# Editing a minibinder against a Vibrio DUF5071 protein

The target was the DUF5071 domain-containing protein from Vibrio sp. HA2012.

Target sequence: MNYVDLLAECDDLRTVILHPDGYGHVQVEERFFGNEQEDPGYLLRKIAETNQWDGFYTMVKNKPVSWLSELIQHFPMDKPYSTKCFIKLLTLRSERDFYMFMISHAHEWYWDENSQELKNQLISIINTCLISESPESIEAEILADQLEWFQMRQK

Starting binder: MKLELKLENPESLIEDINELFEYIDENKLNYFEAFVKTNRIQRYVYENDIEDEKLFKILKTLIKQLKVLIIIQMRKRE

A model of the two together, with the target as the first chain:
């Protein structure tokens, strides 16, 4: 079965739905995926199990950044393929909205003792992105904060 | 106008998170500015080995909300 094709056909990847509560606040509802062929988390696991990564990386090159950003919410935080994919996606897509979204949460991902090379690649990516940002921008502040996080963990 | 984080103890972290929720609901923050402040709370939790179930649940909810709001902004630009 081609799980990449099934994933590419998913249009609504939202993991979370926001509901106004009538008091000026927002309630967070986690979305349930009842059909495996429409469940991005299931499809990602199957892509990993069947080693369909080459097709996956070809498919994602043409997806909107918002689609990719929603997809990334489906990656299992305890699987090594997730951090490999995280880094690979950052090398394939250079849109500012995407790298800012990804890097803003990079410390939340699973970076185990066997992922030091991936951490080094992330540090290099963050430094490259910093060159493109105005030094006093909020974006530069985010990138610098994340850089400190990963440099602190190398101690 | 700037939101200033207290970052003193687990109880003050909950107060900081609640202020972030209010500022986000009132559209007083750029969503990436909210991530900077959220990230500093997470760093404080990590550096101080804080284990507080109520804090973790509220922080997780804030992070989920911010991610959705940023993605909505991305979609509007597309």
């Amino acid at each position: 079965m081609n799980y990449v094709d099934l994933l590419a056909e998913c249009d609504d990847l939202r993991t979370v739905i926001l509901h106004p509560d009538g008091y000026g606040h927002v309630q967070v509802e986690e979305r349930f995926f009842g059909n495996e062929q429409e469940d991005p988390g299931y499809l990602l696991r199957k892509i990993a199990e069947t080693n369909q990564w080459d097709g996956f990386y070809t498919m994602v090159k043409n997806k909107p950044v918002s689609w990719l950003s929603e997809l990334i919410q489906h990656f299992p935080m305890d699987k090594p393929y997730s951090t490999k994919c995280f880094i690979k996606l950052l090398t394939l897509r250079s849109e500012r909205d995407f790298y800012m979204f990804m890097i803003s949460h990079a410390h939340e991902w699973y970076w185990d003792e066997n992922s030091q090379e991936l951490k080094n690649q992330l540090i290099s990516i963050i430094n490259t992105c910093l060159i493109s940002e105005s030094p006093e921008s909020i974006e530069a502040e985010i990138l610098a904060d994340q850089l400190e996080w990963f440099q602190m963990r190398q101690k | 106008m700037k939101l200033e984080l207290k970052l003193e103890n687990p109880e003050s972290l909950i107060e900081d998170i609640n202020e972030l929720f209010e500022y986000i609901d009132e559209n007083k923050l750029n969503y990436f500015e909210a991530f900077v402040k959220t990230n500093r709370i997470q760093r404080y939790v990590y550096e101080n080995d804080i284990e507080d179930e109520k804090l973790f649940k509220i922080l997780k909810t804030l992070i989920k909300q911010l991610k959705v709001l940023i993605i909505i902004q991305m979609r509007k630009r597309e």

Every structure and binding effect here was predicted by computer, and none was measured.

## R43P/I63L

In the binder's second helix, Arg43 hydrogen-bonded to the backbone of target Asp145, paired with Glu148 and leaned on Trp149. Ile63, in the third helix, grazed target Glu108. This candidate was expected to hurt binding. Leu63 changed little, but Pro43 only brushed Trp149. Lost polar bonds and proline's tendency to disrupt helices were plausible causes.

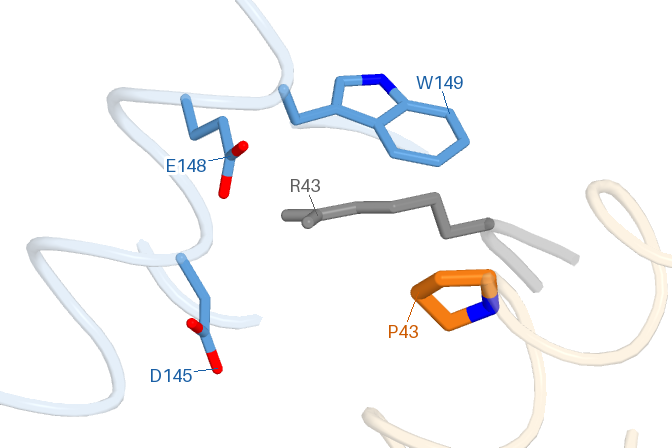
R43P beside target Asp145, Glu148 and Trp149, with the old side chain gray, the new one orange and target residues blue. The close-ups each come from a single predicted structure, whose polar contacts are dashed; a bond that most other predictions lack is treated as absent in the text.

## L69Y

Leu69, in the binder's third helix, rested against Leu18 in a target loop. The edit was expected to hurt badly. Tyr69 left Leu18 and merely skimmed Val26, suggesting that the larger ring fitted this hydrophobic spot poorly.

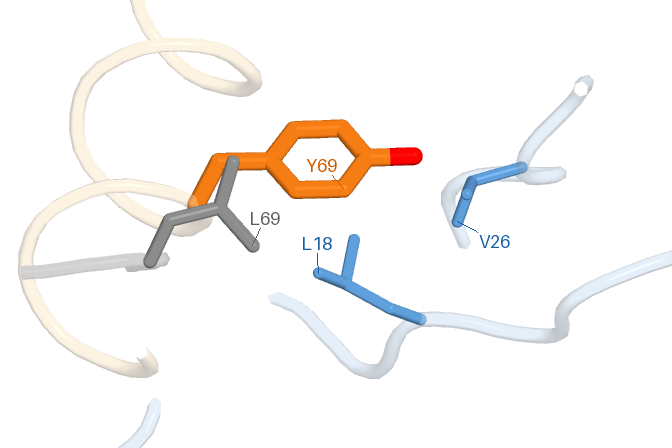
L69Y with target Leu18 and Val26.

## T61L/I71A

Along the third helix, Thr61 grazed target Val28, while Ile71 nestled among target Ser66, Ser69, Glu70 and Phe101. Together the edits were expected to hurt. Leu61 met Val28 more fully, but Ala71 reached only Glu70, probably leaving a gap that outweighed any gain.

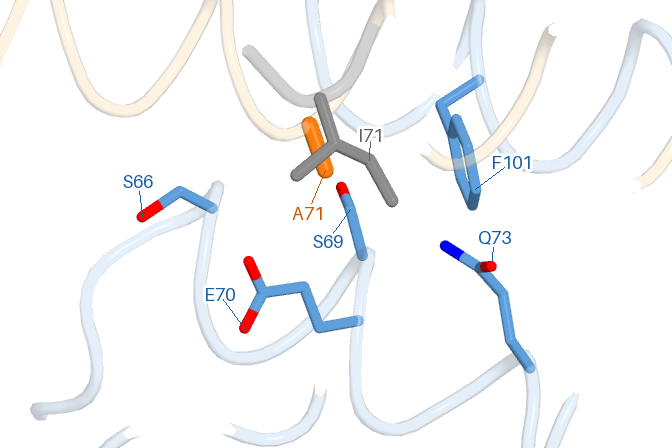
I71A with target Ser66, Ser69, Glu70, Gln73 and Phe101.

## E33I

Glu33, in the second helix, lay against target Ile138. Isoleucine was expected to hurt considerably. It found no lasting partner, the binder shifted, and binder Phe32 left target Met100 and Phe101. The contacts did not reveal what drove the shift.

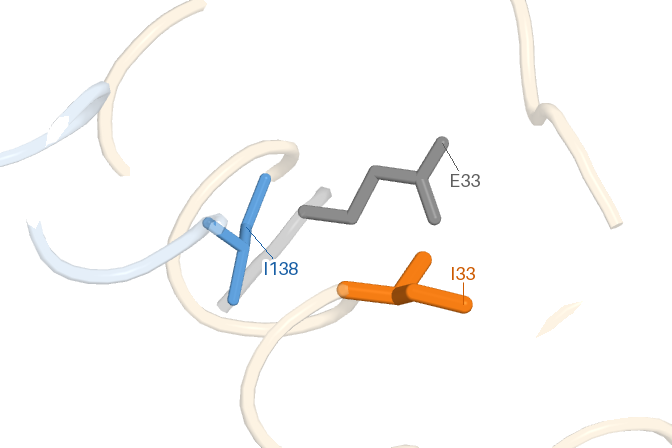
E33I with target Ile138.

## Q65I

The third helix's Gln65 touched target Leu18. No real change in binding was expected from this edit, and the starting design remained the incumbent. Ile65 kept Leu18 and added Val28, but the extra hydrophobic contact apparently counted for little.

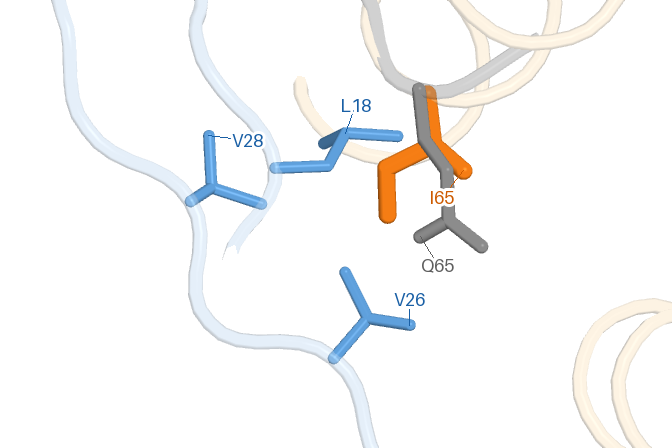
Q65I with target Leu18, Val26 and Val28.

## F35N/R75L

Phe35, in the second helix, covered target Ser104 and His105, and Arg75, in the third, formed a salt bridge with target Glu70. The pair was expected to hurt severely, and the binder could not be placed reliably. Small, polar asparagine may have been a poor substitute for the ring, though neither edit was isolated.

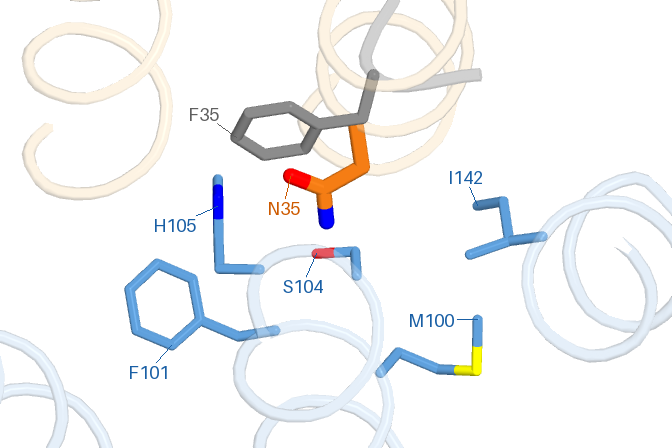
F35N with target Met100, Phe101, Ser104, His105 and Ile142.

## Y46E/M74E

The second helix's Tyr46 leaned on target Trp149 and hydrogen-bonded to Arg153. The third helix's Met74 sat among target Val65, Ser66, Ser69, Asp97 and Phe101. This candidate was expected to hurt a great deal. Glu46 had no stable partner, and Glu74 hydrogen-bonded to Ser69 but lost Phe101. Putting a carboxylate into that pocket, beside acidic Asp97, was probably costly.

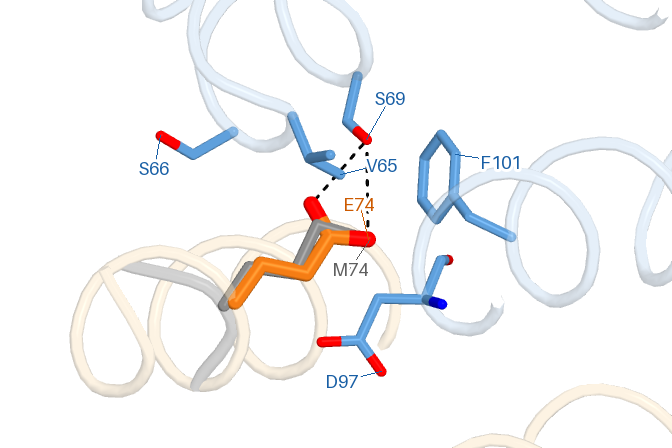
M74E with target Val65, Ser66, Ser69, Asp97 and Phe101.

## R43D/E78R

Arg43 engaged target Asp145, Glu148 and Trp149. The binder's terminal Glu78 touched target Pro64 and hydrogen-bonded to Ser66 and the backbone of Val65 and Ser66. Reversing both charges was expected to hurt greatly, and no dependable binding arrangement emerged. Asp43 would likely have repelled the nearby acids, while arginine could not have replaced glutamate's side chain as a hydrogen-bond acceptor.

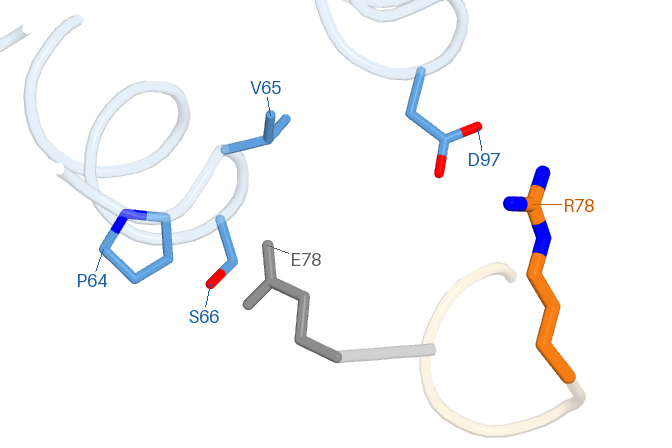
E78R, overlaid on the incumbent's pose, with target Pro64, Val65, Ser66 and Asp97.

## V36L

Val36, in the second helix, faced Ile138, Glu141 and Ile142 on a target helix. The edit was expected to help, making this candidate the incumbent. Leu36 kept those partners and reached Asp145. Its longer side chain probably filled the space better, and leucine also suits helices more than valine does.

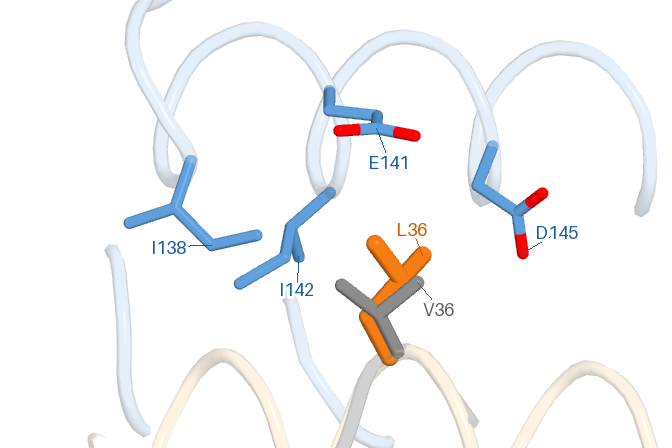
V36L with target Ile138, Glu141, Ile142 and Asp145.

## Y46E/I63Q

In the new incumbent, Tyr46 contacted target Trp149 and Met152, and Ile63 contacted target Glu108. The edits were expected to make little difference and were not kept. Glu46 only brushed Trp149 and Arg153, and Gln63 grazed Glu108. Both positions seemed tolerant, which pointed to M74E as the likelier cause of the earlier loss.

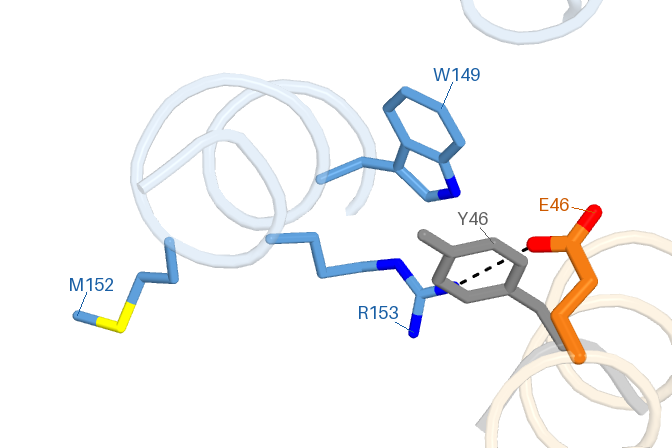
Y46E with target Trp149, Met152 and Arg153.

## K64Y/K67A

In the third helix, Lys64 touched target Val28 and paired with Glu30, while Lys67 lay across target Phe101 and His105 and paired with Glu108. Replacing both was expected to hurt. Tyr64 met Val16 and hydrogen-bonded to Thr15, and Ala67 retained only Phe101. Binder Lys60 took up Glu108, apparently without making up for the lost salt bridges.

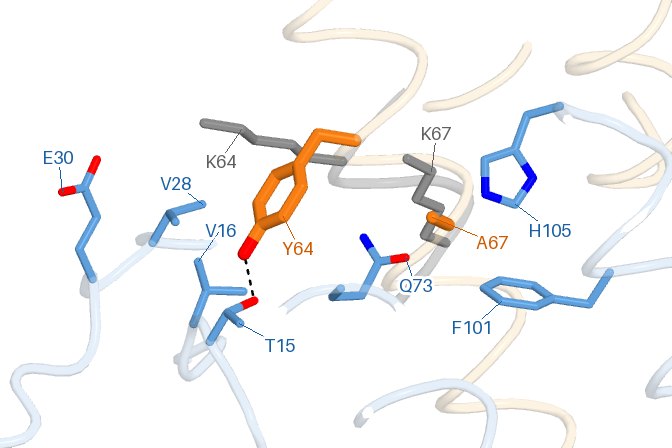
K64Y/K67A with target Thr15, Val16, Val28, Glu30, Phe101 and His105.

## K64R/R75V

Lys64 was paired with target Glu30, and Arg75 with target Glu70 while also touching Ser66. Binding was expected to stay about level, so the incumbent stood. Arg64 preserved its salt bridge and met Val16, whereas Val75 only skimmed Ser66. The Glu70 bridge therefore looked dispensable.

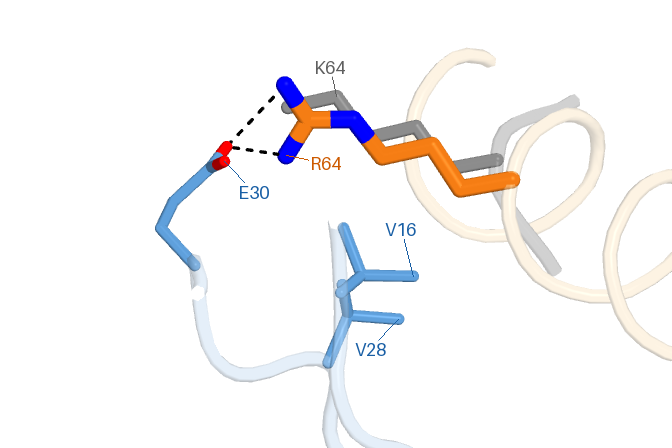
K64R with target Val16, Val28 and Glu30.

## E33D/R75L

Glu33 rested on target Ile138, and Arg75 on target Ser66 and Glu70. These edits were expected neither to help nor to hurt appreciably, and were dropped. Asp33 grazed Ile138 and Leu75 grazed Ser66. Position 33 seemed to accept a shorter acid better than isoleucine, and the tolerance of Leu75 cast suspicion on F35N in the earlier pair.

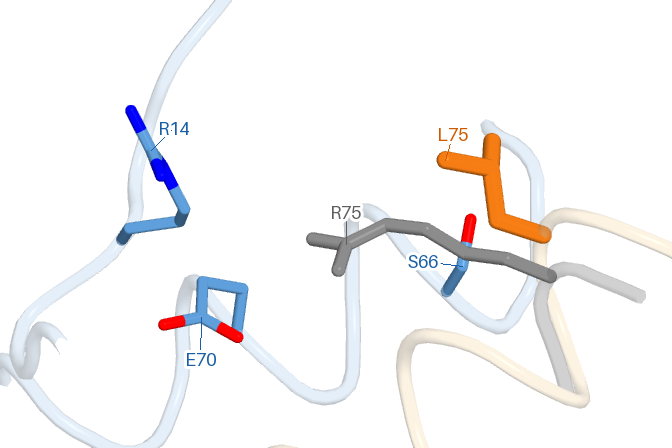
R75L with target Arg14, Ser66 and Glu70.

## L69Y with Leu36 in place

Leu69 still touched target Leu18 in the incumbent. Tyrosine was again expected to hurt badly, this time leaving the binder's placement uncertain. Both results suggested a poor fit for a bulky, polar-tipped ring beside this loop.

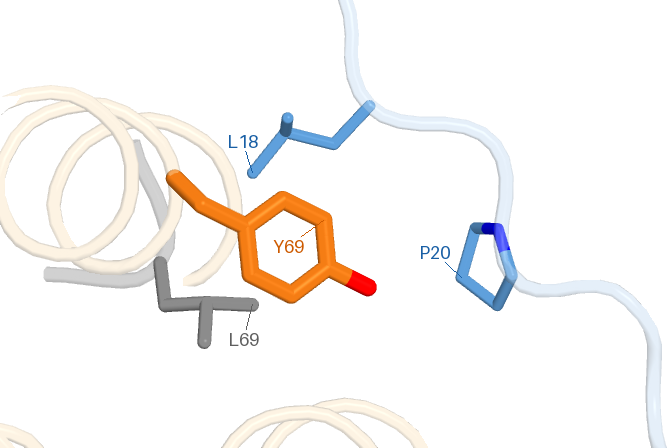
L69Y with target Leu18 and Pro20.

## Q42E with Leu36 in place

Gln42, in the second helix, touched and hydrogen-bonded to target His107. The edit was expected to hurt sharply, and no trustworthy complex was obtained. In this background, losing the amide donor or adding charge near target Glu108 may have been responsible.

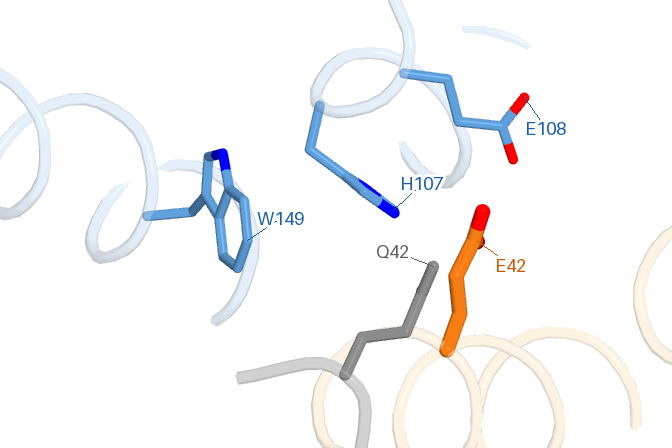
Q42E with target His107, Glu108 and Trp149.

## F35L/Y46K

Phe35 lay against target Ser104 and His105, and Tyr46 against target Trp149 and Met152. This candidate was expected to help and became the incumbent. Leu35 kept His105, Lys46 kept Trp149, and binder Thr38 and Asn39 gained hydrogen bonds to His105. A smaller hydrophobic residue may have let the helix settle closer, and lysine may have suited the acidic surroundings, but neither edit could be credited alone.

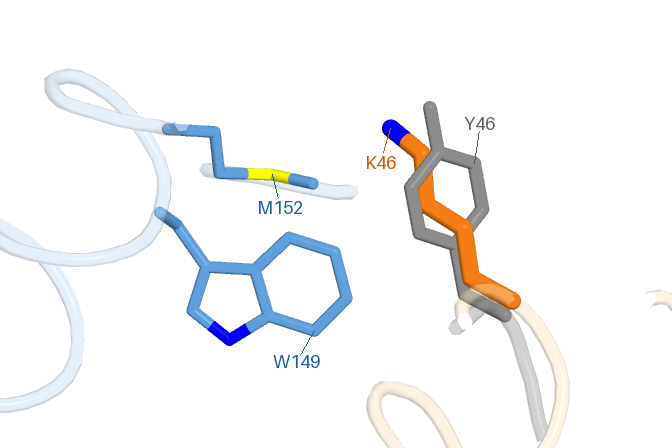
Y46K with target Trp149 and Met152.

## Q42E with Leu35, Leu36 and Lys46 in place

Gln42 now hydrogen-bonded to target His107 and Glu108. Here the edit was expected to help, and it was carried forward. The binder shifted, and Glu42 hydrogen-bonded to target His105 despite lying near the like-charged Glu108. Binder Tyr31 gained a hydrogen bond to the backbone of target Asp97, and binder Phe32 moved toward target Ile138. Leu35 and Lys46 probably made this arrangement accessible, since the same edit had fared so differently without them.

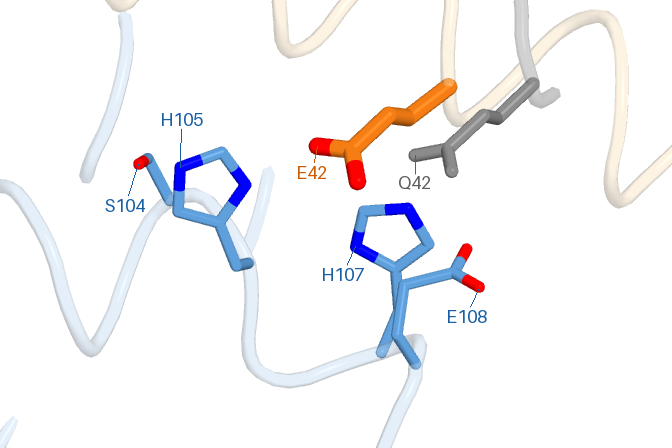
Q42E, with the previous binder overlaid on the new pose, beside target Ser104, His105, His107 and Glu108.

## I70V

Ile70, in the third helix, pressed against target Phe101. Trimming it was expected to hurt substantially. Val70 still touched Phe101, although binder Glu47 lost target Trp149 and binder Lys67 lost target Gln73. Looser packing was possible, but the contacts did not explain so large an effect.

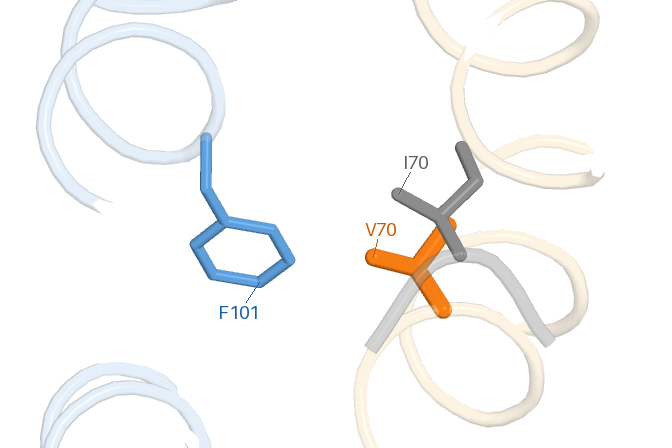
I70V with target Phe101.

## The final design and what the target favors

The best design carried F35L/V36L/Q42E/Y46K. It was expected to bind far better than the starting binder, and its interface was predicted with confidence.

Final binder: MKLELKLENPESLIEDINELFEYIDENKLNYFEALLKTNRIERYVKENDIEDEKLFKILKTLIKQLKVLIIIQMRKRE

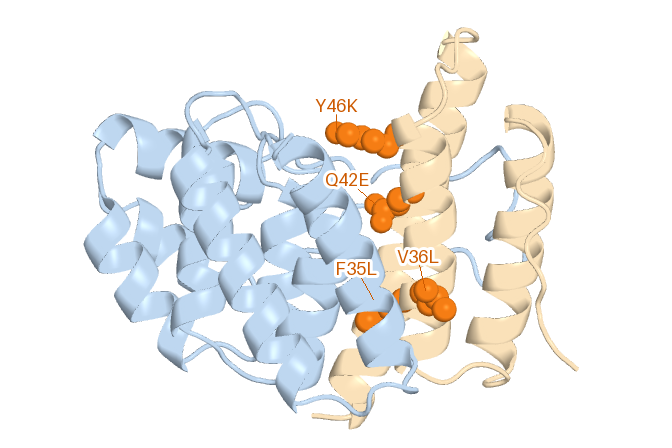
The final complex, with the target pale blue, the binder pale orange and side chains that differ from the start as orange spheres.

The predictions favored a close hydrophobic fit around target Met100 and Phe101, supplied by binder Phe32, Leu35, Ile70, Ile71 and Met74. They also favored binder Leu36 against target Ile138 and Ile142, and leucine over tyrosine at position 69. Candidates that shrank 70 or 71, or put asparagine at 35, glutamate at 74 or isoleucine at 33, all fared worse, though several carried a second edit.

Around that core, the predictions favored positive side chains facing the target's acids: binder Arg40 at Glu141 and Asp145, Lys60 at Glu108, Lys64 at Glu30 and Arg77 at Asp97. Of these, only position 64 was varied, and it accepted arginine. Binder Arg43, Lys67 and Glu78 looked worth keeping, the last for its hydrogen bonds to target Val65 and Ser66, and proline or aspartate at 43 looked best avoided. Positions 46, 63, 65 and 75 were more forgiving. Glutamate at 42 was favored only once Leu35 and Lys46 were present, so its predicted benefit should not be assumed in another background.